The target is a DUF4440 domain-containing protein from Dyadobacter, and the sequence here may be just one domain of it. The binding site is mostly beta strand, bordered by loops and a short stretch of helix, with hydrophobic side chains lying among polar ones.

Target sequence: MKQLMTIFLLAIATTAFAQNNPPQPIDGTDCSNLFFKALLEEDANAISGLISNDFTVTNFNGSTIDARALQQAVTQGYIIVDSGMLTGTRTRTYGDVAIVQGIWNVSARIQNNGFNGDVAYTSVCMRSGGNWRVVTVQLTPAQ

Starting design, a 65-residue minibinder: SPEAFIAFFLSLAVGSNPDEPEEILEEKISYIVENSSDESVERFIEAVDSERVREILKRFLEEKR

Backbone model:
Amino acid sequence: MKQLMTIFLLAIATTAFAQNNPPQPIDGTDCSNLFFKALLEEDANAISGLISNDFTVTNFNGSTIDARALQQAVTQGYIIVDSGMLTGTRTRTYGDVAIVQGIWNVSARIQNNGFNGDVAYTSVCMRSGGNWRVVTVQLTPAQ
Amino acid sequence: SPEAFIAFFLSLAVGSNPDEPEEILEEKISYIVENSSDESVERFIEAVDSERVREILKRFLEEKR
């Protein structure tokens, strides 16, 4: 009796949450939006599924961080995004490549240091094998 | 390396908030200069729009050597 009720509840729970599997981007815009959402939610697993193996993020001064460094930073809490709204998002699509640009209005903590600002972003997303991935992101302070 | 990652985002923070109190900017810039190559700091100096931030970067880079 107890075991049957547990199995029934687990079956209901699993069917109820089957739709909450890791995000599957429907296009390049969605891929970029989900990447920033995964940063906000500190979801390292979602980030792993959204970026390419050769992913980079580049700063306005030419500094670059790779996929491994980003995933470690999220997992270890070196950056915590408290809020992050995307505005002015525009996408240009060239076959299996999408260039997604906009403004990331972000409030974050970098260890003991606060960061609040508008950041212009350019995400390059690529569809390969039917899956959209973010290949690179460029970040630049906005006016 | 955690230091490089932190310096990466502190650079973005300084560039986005150039009008913060000088003491706050200097604390962030000190970390950036100590944890970045001189070439990387020189690129930051070239890239930043704020003359205020550029002057602080130059001062800390000179002091480092």

In the starting model, the binder's first helix lies along the site, while helices 2 and 3 touch its edges. All structures and binding outcomes here are predictions from computer-built interfaces, not measurements. Mutations are always in the binder, and each variant is made from, and compared with, the best design so far.

## Variant 1: K28R/F44Y

Lys28 in binder helix 2 hydrogen-bonds to the backbone of target Gly114, and Phe44 in helix 3 rests against target Phe60 and Asn61. The pair of mutations comes out behind in the prediction. Arg28 keeps the hydrogen bond and adds one to target Asn113, while Tyr44 has the same partners as before. Burying the new hydroxyl could be costly, but this variant alone cannot separate the two mutations.

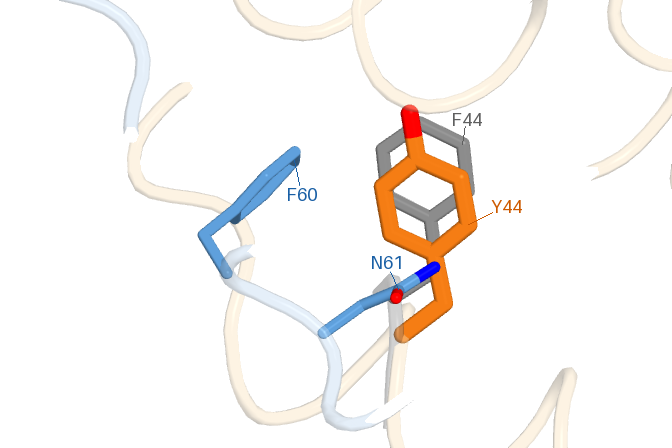
F44Y beside target Phe60 and Asn61, with the old side chain in gray, the new one in orange and target residues in blue. In every panel, a dashed line is a polar contact in that particular model; the text counts only contacts that most of the models share.

## Variant 2: F5Y

Phe5 in binder helix 1 sits among target Ile65, Ala73, Tyr78 and Ile79. With tyrosine there, the design ranks far lower. Tyr5 still reaches Ala73 and Tyr78 but loses both isoleucines, and binder Leu10 comes away from target Asn113. The likely problem is the hydroxyl, which lengthens the side chain and is poorly suited to a hydrophobic patch.

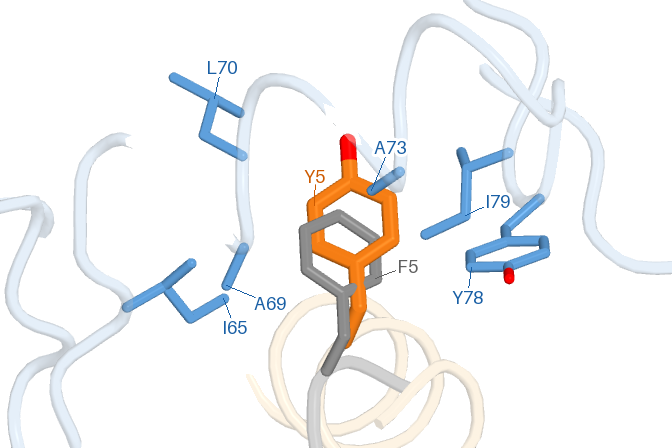
F5Y with target Ile65, Ala73, Tyr78 and Ile79.

## Variant 3: K28R

Here only binder Lys28, the donor to the target's Gly114 backbone, changes. The ranking is essentially unchanged. Arginine makes the same hydrogen bond, so either long, basic side chain seems to serve. This points to F44Y as the probable liability in variant 1.

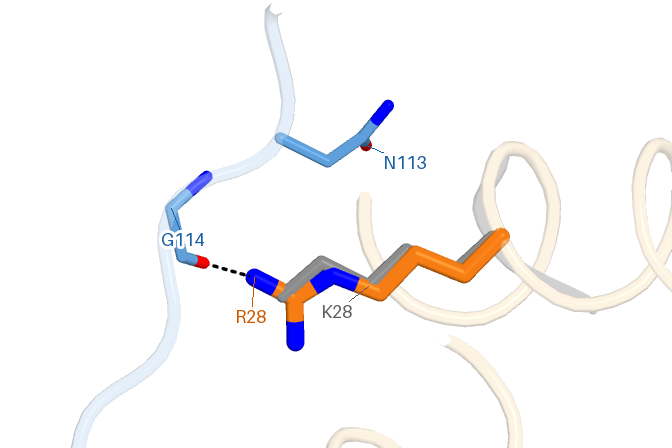
K28R with target Asn113 and Gly114.

## Variant 4: F5Y/L10A

This variant changes binder Phe5, in the patch around target Ile65 and Ile79, along with Leu10, which leans on target Asn113. It falls far behind in the prediction. Tyr5 now lies against target Ala69, Gln72 and Ala73 and hydrogen-bonds to Gln72, while Ala10 makes no lasting contact. The new hydrogen bond apparently cannot replace the lost packing. Since F5Y is already very costly alone, L10A's share is unclear.

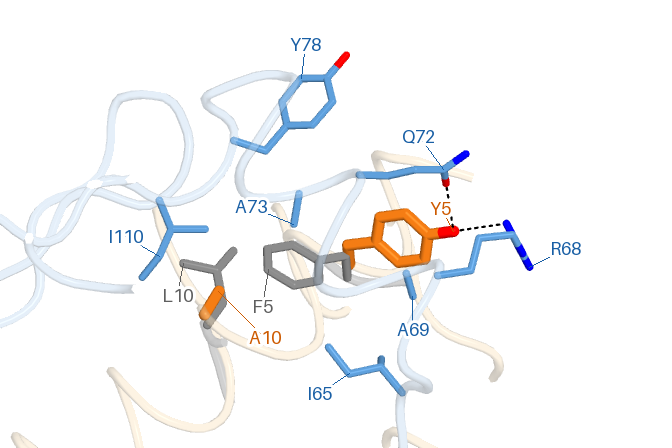
F5Y/L10A with target Ile65, Ala69, Gln72, Ala73, Tyr78 and Ile110.

## Variant 5: F9M/R43E

Binder Phe9 covers target Ile65, Ile79 and Ile110, whereas Arg43 only grazes target Asn61. Together the mutations rank lower. Met9 keeps Ile79 and Ile110 but misses Ile65, and Glu43 stays at the fringe. Binder Phe5 also loses target Tyr78, and Phe8 loses Thr64. A slim methionine may cover the isoleucines less well than a broad ring, though the charge reversal could contribute too.

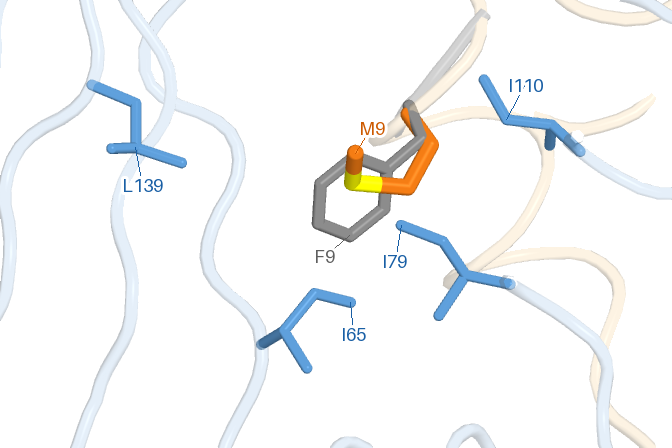
F9M with target Ile65, Ile79, Ile110 and Leu139.

## Variant 6: F8M/D49A

Binder Phe8 spreads over target Val57, Thr58, Asn59, Ser63, Thr64 and Ile65, with a backbone hydrogen bond to Asn59. Asp49, in a binder loop, just brushes target Gln143. The prediction puts this variant behind. Met8 retains Val57, Asn59, Ile65 and the hydrogen bond but gives up the rest, and Ala49 has no consistent partner. The smaller footprint at position 8 is the more plausible cause, although it is not isolated.

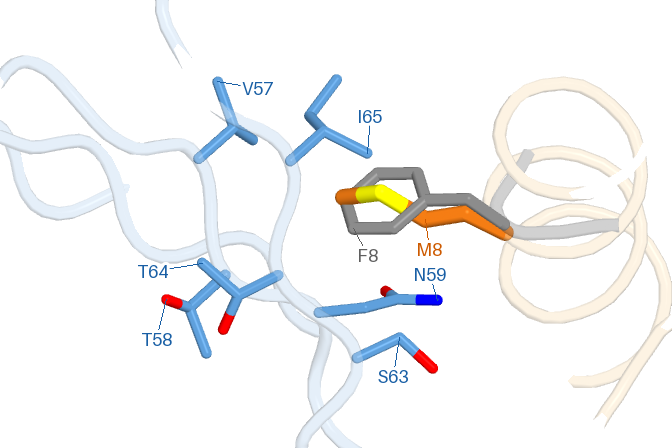
F8M with target Val57, Thr58, Asn59, Ser63, Thr64 and Ile65.

## Variant 7: I6T

Ile6 in binder helix 1 contacts target Ile110 and Gln111. Threonine here ranks lower. The binder shifts on the target, and Thr6 hydrogen-bonds to target Asn59, in another part of the site. Isoleucine's nonpolar bulk probably helps hold the helix in its original position.

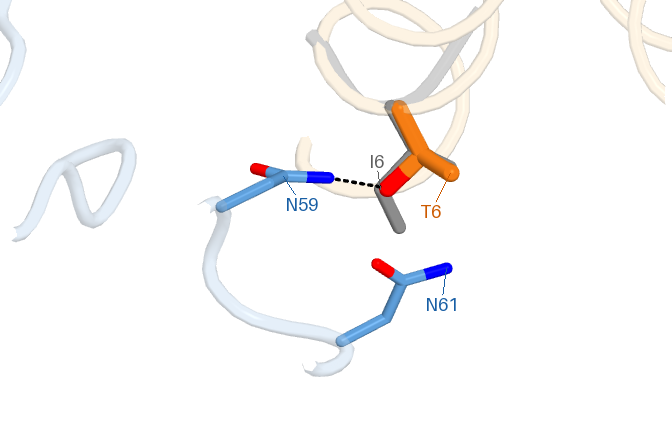
I6T with target Asn59 and Asn61, the old binder overlaid on the new pose.

## Variant 8: F8L/F44G

Two binder rings are replaced: Phe8, on the target strands around Asn59 and Ile65, and Phe44, against target Phe60 and Asn61. The result ranks far lower. No reliable binding arrangement emerges, so there are no new contacts to read. Both mutations remove hydrophobic surface, and glycine may also destabilize helix 3.

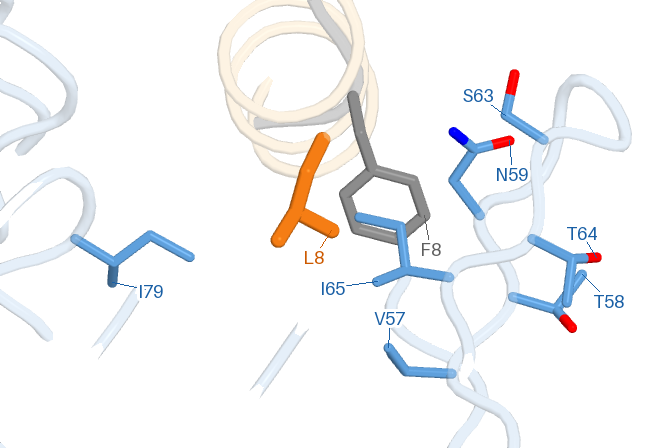
F8L with target Val57, Asn59, Ser63, Thr64 and Ile65.

## Variant 9: L10F/A47N

Binder Leu10 touches target Asn113, and Ala47 in helix 3 sits against target Phe60. This combination comes out behind in the prediction. Phe10 still meets Asn113, but Asn47 has only a glancing contact with Phe60. Binder Ser40 gains a hydrogen bond to target Ser63, while Phe8 loses Thr64. A polar amide may suit the Phe60 ring less than alanine's methyl does, but either mutation could be responsible.

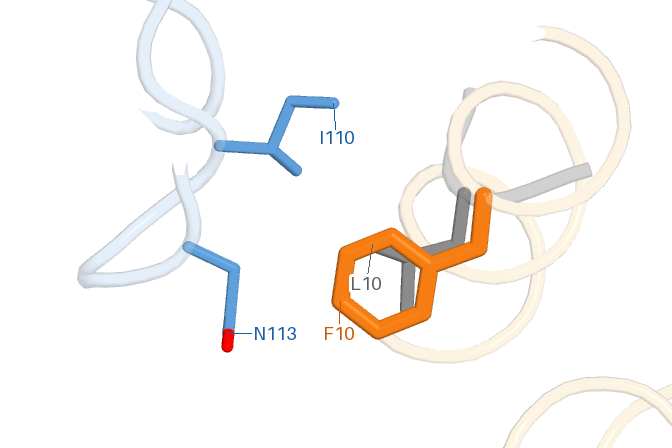
L10F with target Ile110 and Asn113.

## Variant 10: L12F/S16V

Binder Leu12 nestles among target Phe115, Val119, Leu139, Thr140 and Pro141. Ser16, a turn further along, skims the same region. The variant lands far behind in the prediction, and the model cannot place the binder with confidence. Phenylalanine may crowd the hollow that leucine fills, or beta-branched valine may disturb the end of the helix.

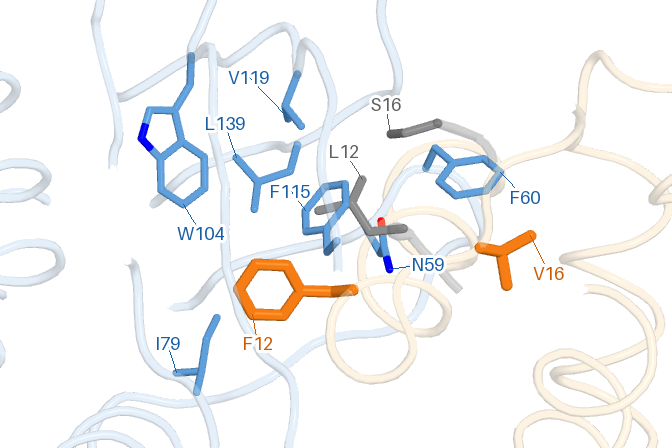
L12F/S16V with target Phe60, Phe115, Val119 and Leu139, the variant overlaid on the earlier design's pose.

## Variant 11: F8L

This time binder Phe8, with its broad contact from target Val57 to Ile65, is changed alone. The design ranks far lower, again without a trustworthy binding arrangement. F8L is therefore enough to account for variant 8. Hydrophobicity alone seems insufficient here: a flat ring probably covers these strands best, with flexible methionine a closer substitute than leucine.

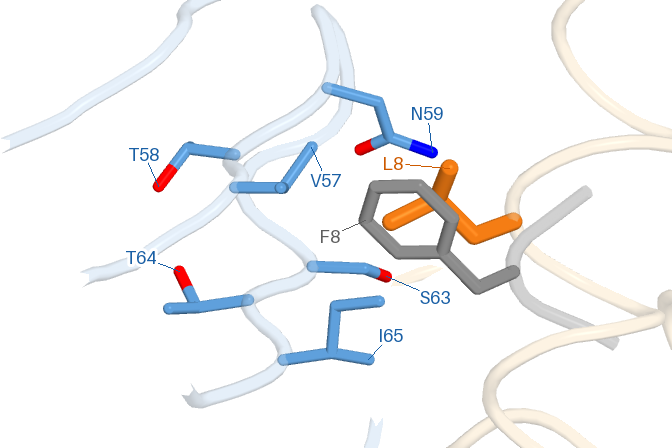
F8L with target Val57, Thr58, Asn59, Ser63, Thr64 and Ile65.

## Variant 12: L10D

Binder Leu10, whose partner is target Asn113, becomes aspartate. The prediction leaves this variant far behind, with no settled position on the target. That is more than leucine's modest contact would suggest. A charge close to hydrophobic target Ile110 may be costly to bury, and aspartate is also a poor helix former.

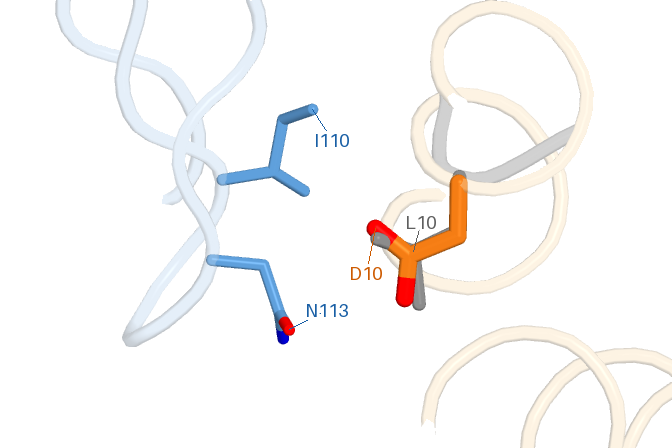
L10D with target Ile110 and Asn113, the variant overlaid on the earlier design's pose.

## Variant 13: P2K

Pro2, at the start of binder helix 1, lies against target Tyr78. Lysine comes out ahead in the prediction, so P2K is carried forward in the best design so far. Lys2 keeps the Tyr78 contact, and binder Phe9 now also reaches target Leu139. Lysine's long aliphatic chain can lie along an aromatic ring, and replacing proline may let the helix settle differently, though the contacts do not establish either explanation.

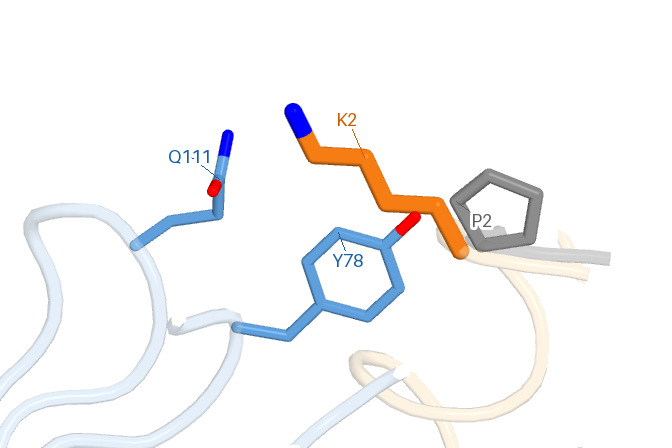
P2K with target Tyr78 and Gln111.

## Variant 14: K28S

In the design carrying P2K, binder Lys28 rests on target Asn113 as well as hydrogen-bonding to the Gly114 backbone. Shortening it to serine ranks far lower. Ser28 has no stable contact with the target, and binder Phe9 loses target Leu139. Given that arginine is tolerated, this position probably needs a donor long enough to reach from helix 2.

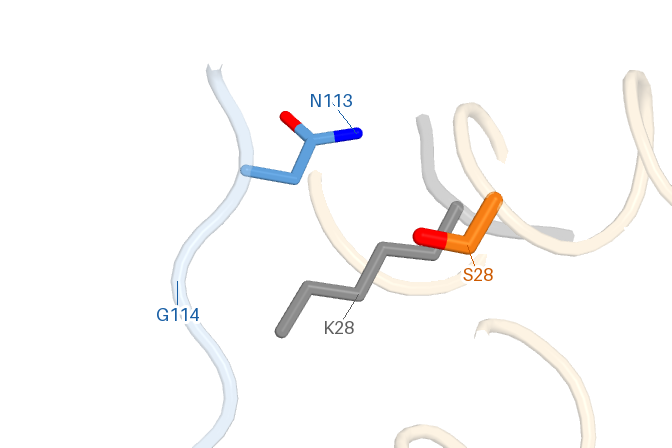
K28S with target Asn113 and Gly114.

## Variant 15: F44I

Binder Phe44, against target Phe60 and Asn61, becomes isoleucine. The variant ranks about level, and the mutation is not kept. Ile44 holds both contacts, suggesting that an aromatic ring is optional here. Binder Phe9 gains target Ile65, and hydrogen bonds appear from binder Gly15 to target Gln143 and from Ser16 to Asp118, without any net predicted benefit.

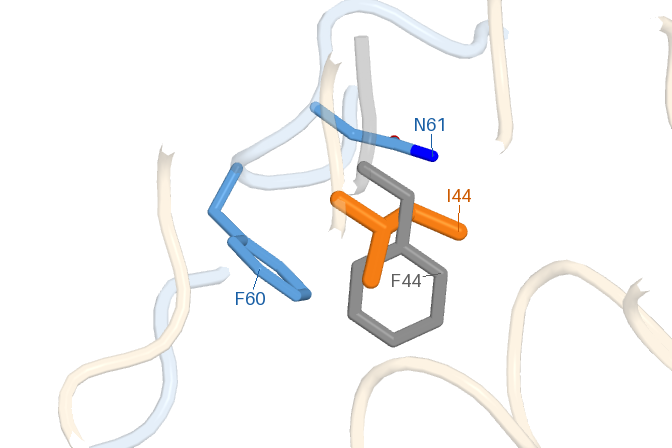
F44I with target Phe60 and Asn61.

## Variant 16: F8T/L12A

Binder Phe8 covers the target strands around Asn59, and Leu12 now contacts target Phe60, Phe115, Val119, Leu139 and Pro141. With both made smaller, the design comes out far behind in the prediction. Its placement is too uncertain to interpret. Removing so much nonpolar surface from one face of helix 1 is the likely cause, but the loss cannot be divided between the mutations.

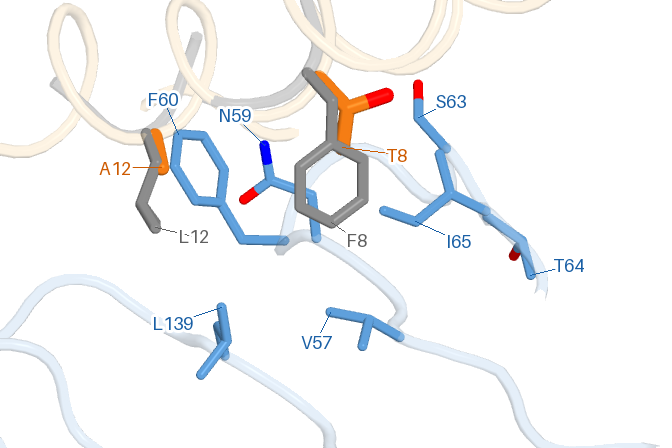
F8T/L12A with target Val57, Asn59, Phe60, Ile65 and Leu139.

## Variant 17: F44W

Tryptophan takes the place of binder Phe44 beside target Phe60 and Asn61. This ranks far lower. Trp44 keeps those partners, but helix 1 loses contacts: binder Phe8 with target Thr64, Leu10 with Ile110, and Leu12 with Val119. The bulky indole may push the binder out of its seat. A size limit would also fit isoleucine being tolerated and the tyrosine variant falling behind.

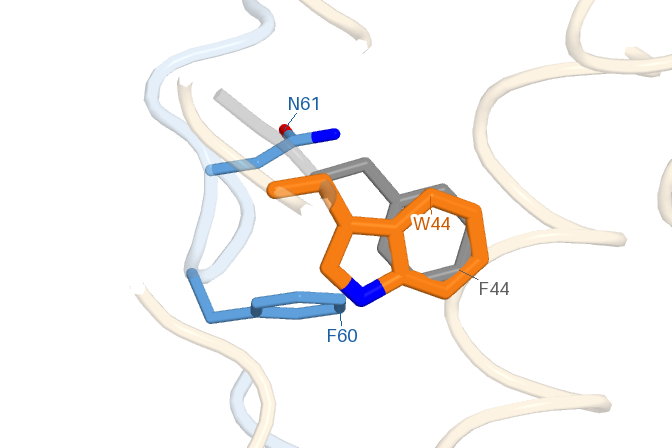
F44W with target Phe60 and Asn61.

## Variant 18: F5L/E27K

Binder Phe5 currently contacts target Ile65, Leu70, Ala73, Tyr78 and Ile79, while Glu27 in helix 2 only skirts target Asn113. The pair ranks higher, and both mutations are kept. Leu5 lies against target Ile65, Ala69, Gln72 and Tyr78, and Lys27 remains peripheral. Binder Phe9 picks up target Ala73 but loses Leu139, while Ile6 loses Ile110 and Phe8 loses Thr58. A smaller nonpolar residue may fit against the target helix more easily, in keeping with tyrosine's poor showing. The charge reversal could matter too, so neither mutation gets sole credit.

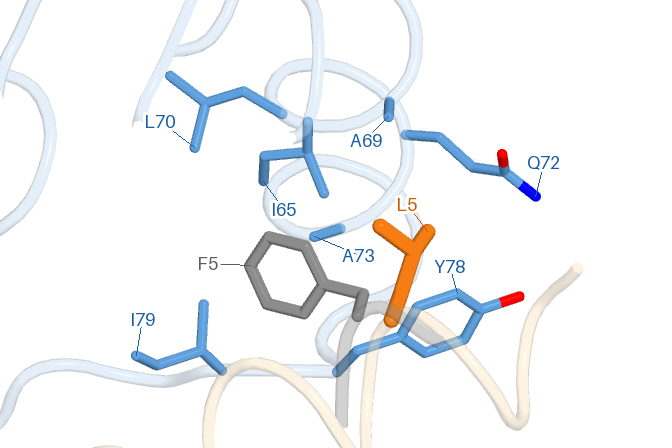
F5L with target Ile65, Ala69, Gln72, Ala73, Tyr78 and Ile79.

## The resulting design

The best design overall carries P2K/F5L/E27K. It ranks far higher than the starting design, and its interface is predicted with confidence.

Final sequence: SKEALIAFFLSLAVGSNPDEPEEILEKKISYIVENSSDESVERFIEAVDSERVREILKRFLEEKR

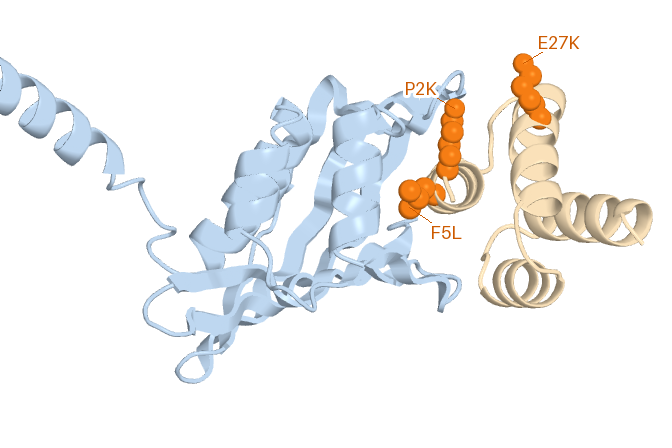
The final complex, with the target in pale blue, the binder in pale orange and side chains that differ from the start as orange spheres.

## What this target wants from a binder

The predictions favor a helix with a closely fitted hydrophobic face. Binder position 8 has the clearest requirement, a phenylalanine across the target strands at Val57, Asn59 and Ile65. Ile6 near target Gln111 and Leu10 near Ile110 and Asn113 are best kept nonpolar. Phe9 over target Ile79 and Ile110, and Leu12 among Phe115, Val119 and Leu139, also look worth keeping, though they are only changed alongside other mutations. Near target Tyr78, lysine is favored over proline at position 2, and leucine does well at position 5, at least when paired with Lys27.

At the edges, the predictions favor lysine or arginine at binder position 28 to reach the target's Gly114 backbone, and phenylalanine or isoleucine at position 44 against target Phe60. They disfavor tyrosine at 5, threonine at 6, leucine at 8, aspartate at 10, serine at 28, and tryptophan or probably tyrosine at 44. Across these variants, preserving the fit of helix 1 appears to matter more for predicted binding than adding hydrogen bonds.